# Antibody variants against a PRC-barrel protein

An arginine in a surface loop, directly followed by another, marks this site on a PRC-barrel domain-containing protein from the TACK group. The site also takes in strands bearing acidic and hydrophobic side chains.

Target sequence: MARKISELYEMQVYTSDGQYLGITEDFVFDDVEGKLAALVVSTGRRGEKRTIPYDAVKACKDIYIVQV

Starting antibody Fv: VH: QVQLQQSGPRLVRPSQTLSLTCAISGDSVSRSMIIWSWIRQSPSRGLEWLGRTFYKFSWINDYAVSVKSRITVNPDTSRNQFTLQLNSVTPEDTALYYCARSPKGVKYGPAEDFEYWGQGTLVTVSS VL: QSALTQPASVSGSPGQSITISCTGTSSDINPDGGFNWYQQHPDKAPKVLLYEDSKRESGVSSRFSGSKSGNTASLTISGLQAEDQADYHCSSATKNGQVVFGGGTKLTVL

All structures, gains and losses below came from computed predictions, with nothing measured in an assay. Numbering runs sequentially along each chain and follows no antibody scheme. Binder residues are marked heavy or light, and all others belong to the target.

## Heavy-chain loops and the target's charged residues

Heavy S32R/F54R, in CDR-H1 and CDR-H2, gave a large predicted gain and became the parent sequence. Heavy Ser32 had only grazed Glu25, whereas the arginine lay against Tyr9. Heavy Phe54 had lacked a steady partner, and its replacement formed a salt bridge with Glu10 as heavy Lys56 and heavy Lys104 lost theirs. Arginine plausibly suited this acidic patch, though the variant did not separate the two changes.

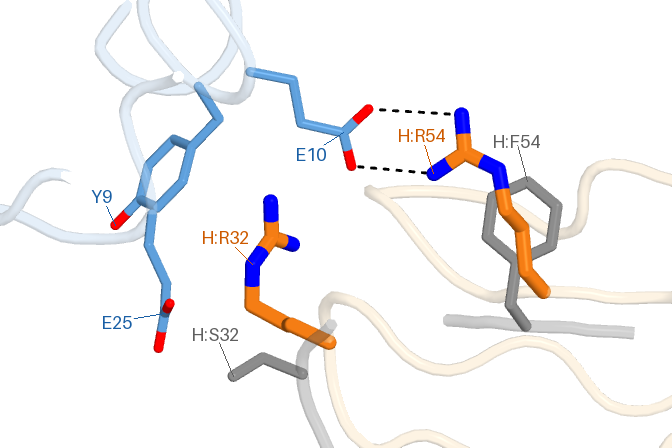
Heavy S32R/F54R beside Tyr9, Glu10 and Glu25, with old side chains in gray, new ones in orange and target residues in blue. Dashes in these pictures mark polar contacts in a single prediction; the text follows the consensus of the predictions, so the two can differ.

For heavy R32S/D113Y, the predicted effect was strongly negative. Heavy Arg32 had rested on Tyr9, and heavy Asp113 in CDR-H3 had paired with Arg45 and Arg46. Removing either charge could have mattered, but the variant could not be placed reliably on the target.

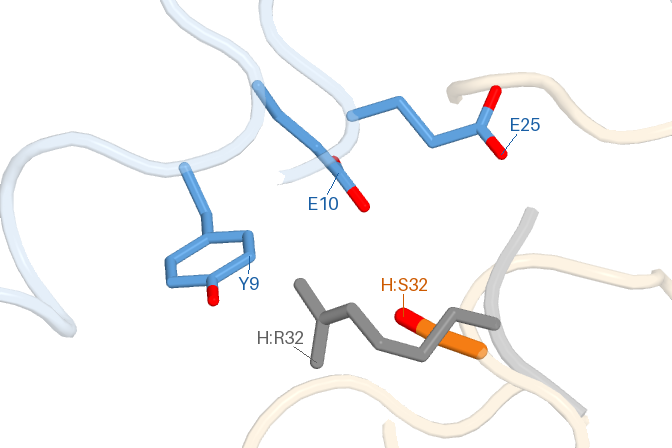
Heavy R32S laid onto the parent's pose, with Tyr9, Glu10 and Glu25.

Heavy Y108P, in CDR-H3, produced a predicted gain and was carried forward. Both side chains merely brushed Gln12, so local contacts did not explain the result. Proline may have steadied the loop, and elsewhere heavy Lys56 recovered its salt bridge with Glu10.

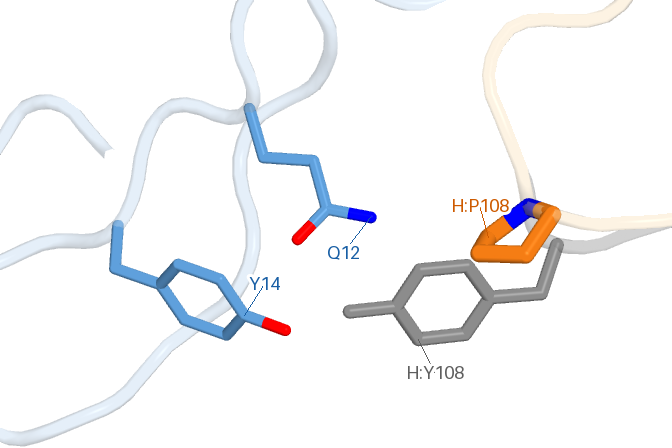
Heavy Y108P near Gln12 and Tyr14.

## Around the Arg45 loop

Light Y51R/E52N brought a large predicted loss. Light Tyr51, a framework residue, had supported Arg45 and Arg46, with light Glu52 of CDR-L2 also against Arg45. The new arginine put a positive charge beside Arg45, and the asparagine made no lasting contact. The binder shifted, possibly through repulsion, and heavy Pro103 lost its backbone hydrogen bond to Arg45.

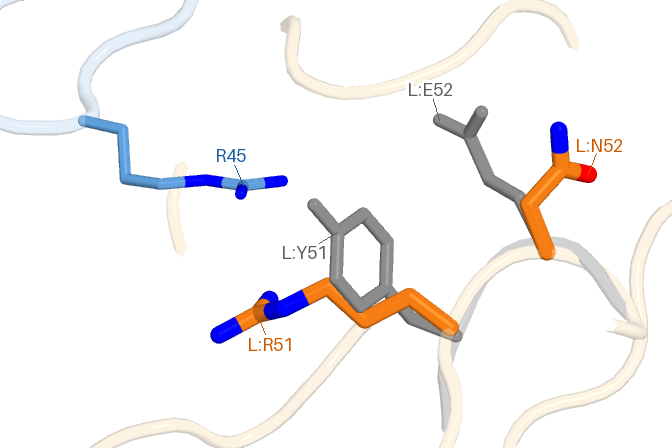
Light Y51R/E52N beside Arg45, with the old binder laid onto the new pose.

The predicted effect of heavy V106L, in CDR-H3, was negative. Like valine, leucine made a backbone hydrogen bond to Tyr20 and sat against Ile23, Ser42, Thr43 and Gly44. These unchanged contacts offered no explanation, although the shorter, beta-branched valine may have fitted the surface more comfortably.

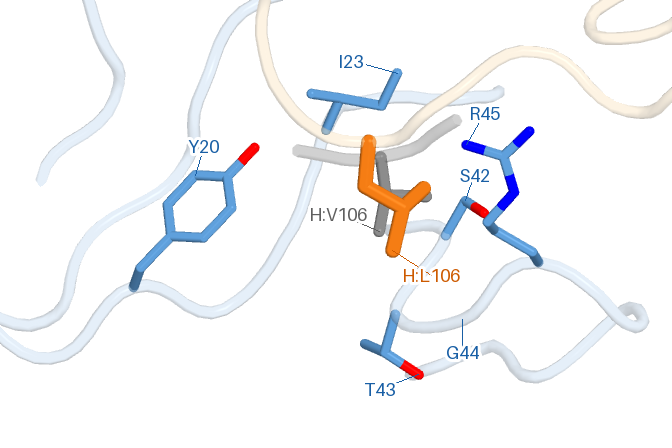
Heavy V106L among Tyr20, Ile23 and Ser42 to Arg45.

Combining heavy P103S with light Y51D led to a large predicted loss. The rings of heavy Pro103, in CDR-H3, and light Tyr51 had both lain against Arg45. Small polar replacements probably removed that support, even with aspartate offering a complementary charge, but no dependable pose emerged to show it.

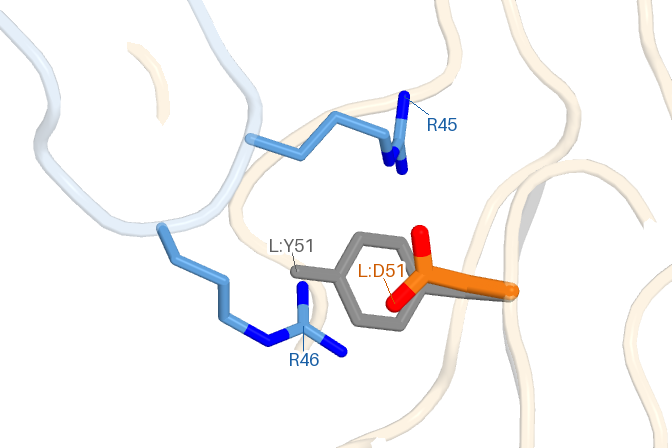
Light Y51D laid onto the parent's pose, with Arg45 and Arg46.

## The Tyr20 to Asp26 stretch

Heavy M33Y/K104F registered a predicted loss. In CDR-H1, heavy Tyr33 kept methionine's contacts with Glu10, Ile23 and Glu25 and added hydrogen bonds to the backbone of Thr24 and Glu25. In CDR-H3, heavy Phe104 stayed on Glu10 without lysine's charge and also reached Ile23. However, heavy Val106 lost Ile23, and heavy Arg32 lost the salt bridge to Asp26 that it made in the parent sequence. The rings may have gained their contacts at their neighbours' expense.

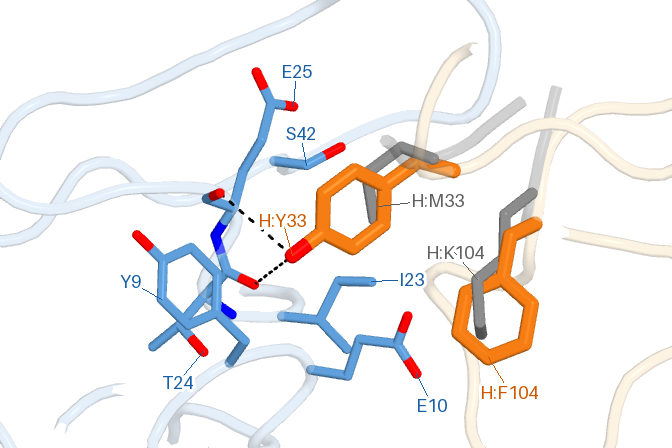
Heavy M33Y/K104F with Glu10, Ile23, Thr24 and Glu25.

With heavy R32H/K107V, the predicted effect was sharply negative. Heavy Arg32 had engaged Tyr9 and Asp26, while heavy Lys107 in CDR-H3 had only skimmed Tyr20. A shorter, mostly neutral histidine would be a poor partner for Asp26, but the variant's placement was too uncertain to assign a cause.

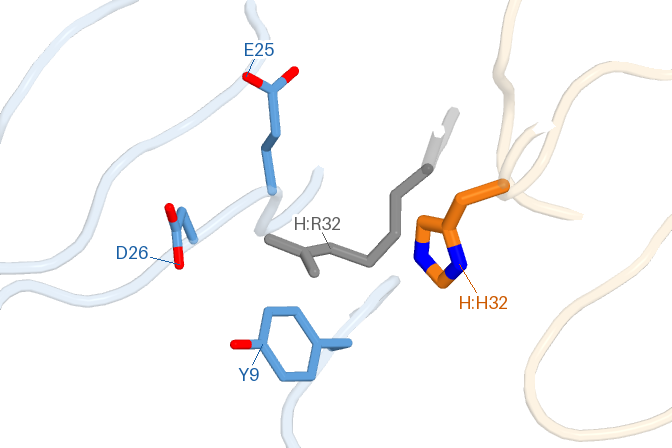
Heavy R32H with Tyr9, Glu25 and Asp26.

## The arginine pair and the Glu10 patch

Light Y51N alone caused a large predicted loss. Where tyrosine had covered Arg45 and Arg46, asparagine hardly reached Arg45. The hydrogen bond from heavy Pro103 to Arg45 and the salt bridge from heavy Arg32 to Asp26 also disappeared, suggesting that the ring helped seat the heavy chain too.

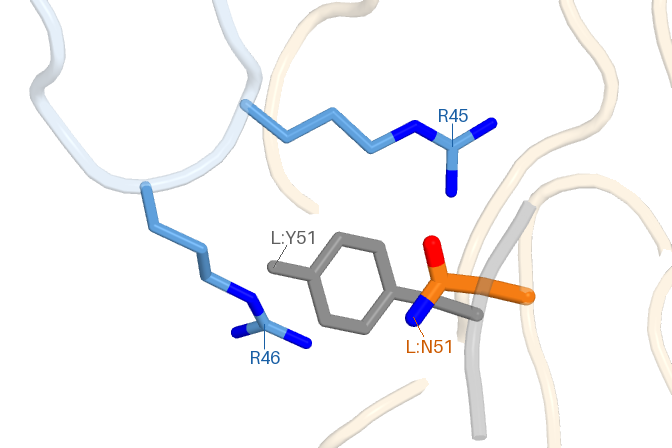
Light Y51N beside Arg45 and Arg46.

A predicted loss followed heavy K56L, in CDR-H2. Leucine preserved the packing against Tyr9 and Glu10 but could not reproduce lysine's salt bridge to Glu10. The charge may have been useful here, although contacts around Arg45 were also rearranged.

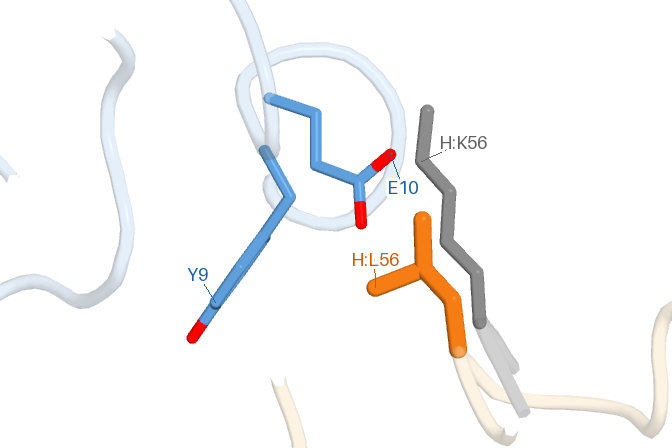
Heavy K56L beside Tyr9 and Glu10.

Light Y51L had a strongly negative predicted effect. Leucine retained tyrosine's contact with Arg45 but lost Arg46. Heavy Pro103 also came away from Arg45, and heavy Asp113 no longer paired with Arg46. Hydrophobicity alone seemed insufficient, perhaps because a broad aromatic face suits arginine's flat, charged group.

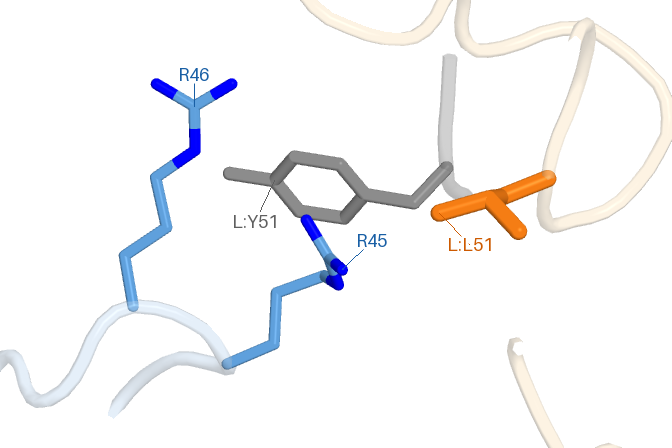
Light Y51L beside Arg45 and Arg46.

The charge reversal heavy K104D resulted in a large predicted loss. Lysine had lain along Glu10, whereas aspartate left it and made only glancing contact with Arg45. Heavy Arg54 lost its salt bridge to Glu10, and heavy Arg32 switched from Asp26 to Glu10. An extra acid near Glu10 probably upset the surrounding charge pairs.

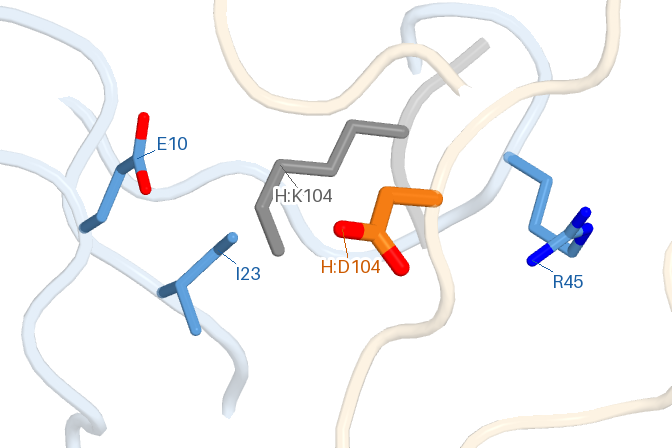
Heavy K104D with Glu10, Ile23 and Arg45.

## The rim near Ser6, Arg45 and Arg46

Heavy F57S/E115P yielded a predicted gain and became the parent sequence. In CDR-H2, serine kept phenylalanine's contact with the helix residue Ser6 and gave up Tyr9. In CDR-H3, proline was as marginal to Arg46 as glutamate had been. Arg45 gained a hydrogen bond from the backbone of heavy Pro110 but lost its salt bridge with heavy Asp113, and heavy Lys56 lost its bridge to Glu10. This mixed exchange did not clearly account for the gain, and neither change was tested alone.

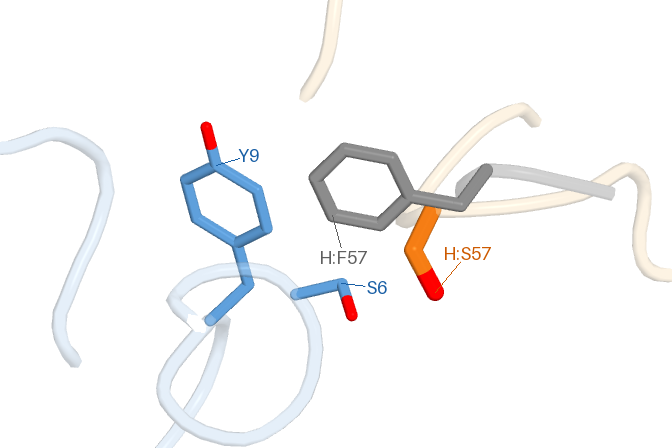
Heavy F57S beside Ser6 and Tyr9.

The predicted effect of heavy E112D, in CDR-H3, was about neutral, and the parent sequence was retained. Either acid only brushed Arg45, so shortening the side chain apparently disturbed little.

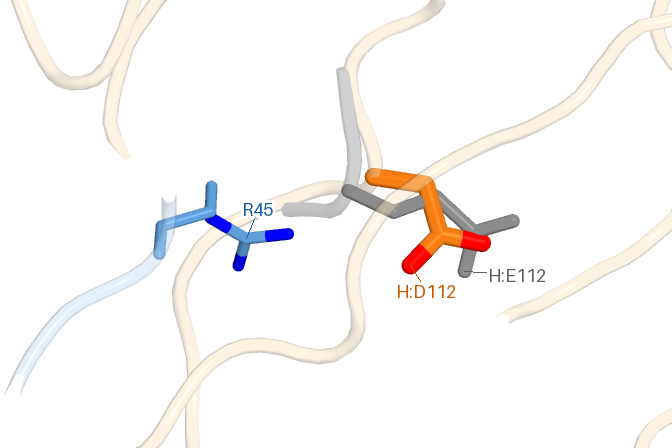
Heavy E112D near Arg45.

## Contacts of CDR-H3 and CDR-H2

Heavy G105R/V106A showed a large predicted loss. Heavy Arg105, like the glycine before it, scarcely met Ile23 and Arg45. Heavy Ala106 kept the backbone hydrogen bond to Tyr20 and contact with Thr43 and Gly44, but fell short of Ile23 and Ser42. Backbone hydrogen bonds from heavy Pro103 and heavy Pro110 to Arg45 also vanished. Reduced packing, loss of glycine's flexibility or added positive charge could each have contributed.

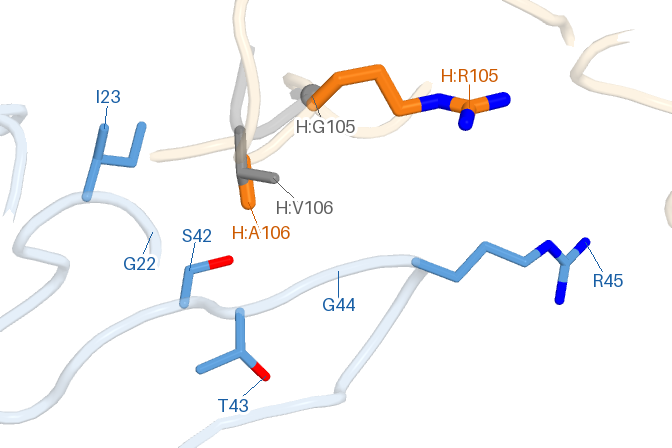
Heavy G105R/V106A with Gly22, Ile23 and Ser42 to Arg45.

For heavy R54H/A111L, the predicted effect was negative. Histidine gave up arginine's salt bridge to Glu10 and found no stable partner. In CDR-H3, heavy Leu111 made a backbone hydrogen bond to Arg45, which alanine had only grazed. That bond and a new salt bridge from heavy Lys104 to Glu10 apparently failed to offset the reduced CDR-H2 contact.

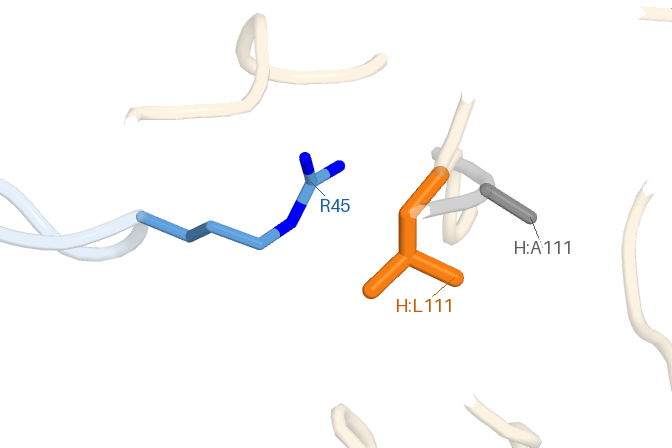
Heavy A111L near Arg45.

On its own, heavy R54L gave a large predicted loss. The salt bridge to Glu10 disappeared, and leucine held no consistent contact. Heavy Met33 also lost Glu25, heavy Lys56 lost Tyr9 and heavy Ser57 lost Ser6, suggesting that the arginine had anchored this side of the interface.

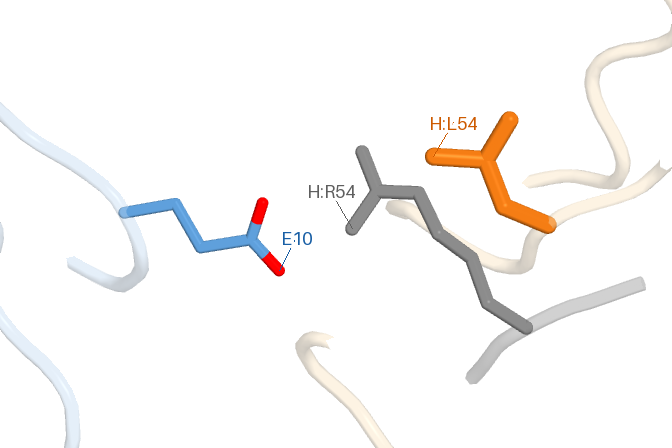
Heavy R54L near Glu10.

## The whole interface

The best design of the series carried heavy S32R/F54R/F57S/Y108P/E115P with an unchanged light chain. It showed a large predicted gain over the start, and its interface was modelled with confidence.

Final sequence: VH: QVQLQQSGPRLVRPSQTLSLTCAISGDSVSRRMIIWSWIRQSPSRGLEWLGRTRYKSSWINDYAVSVKSRITVNPDTSRNQFTLQLNSVTPEDTALYYCARSPKGVKPGPAEDFPYWGQGTLVTVSS VL: QSALTQPASVSGSPGQSITISCTGTSSDINPDGGFNWYQQHPDKAPKVLLYEDSKRESGVSSRFSGSKSGNTASLTISGLQAEDQADYHCSSATKNGQVVFGGGTKLTVL

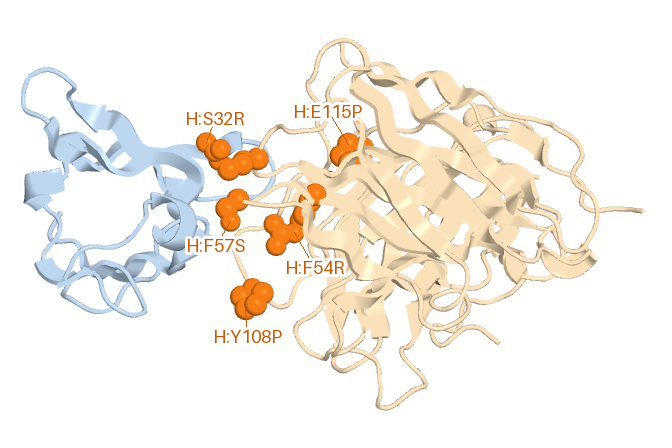
The final complex, with the target in pale blue, the binder in pale orange and side chains that differ from the start as orange spheres.

On the target's acidic side, the predictions favored long, positive side chains. The clearest case was heavy Arg54 paired with Glu10, flanked by heavy Lys56 and heavy Lys104. Heavy Arg32 spanned Tyr9 and Asp26, though it was only ever changed alongside another position. In the middle, modest hydrophobic residues were preferred: heavy Val106 against Ile23 and Ser42 to Gly44 and, less certainly, heavy Met33 against Ile23 and Glu25.

At Arg45 and Arg46, the favored arrangement combined the aromatic ring of light Tyr51, backbone hydrogen bonds from heavy Pro103 and heavy Pro110, and the acids heavy Asp113, light Glu52 and light Glu57. Proline was accommodated at heavy positions 108 and 115, where contact was slight. The predictions argued against replacing light Tyr51 with a non-aromatic residue, removing or reversing positive charge around Glu10, and changing the size of heavy Val106.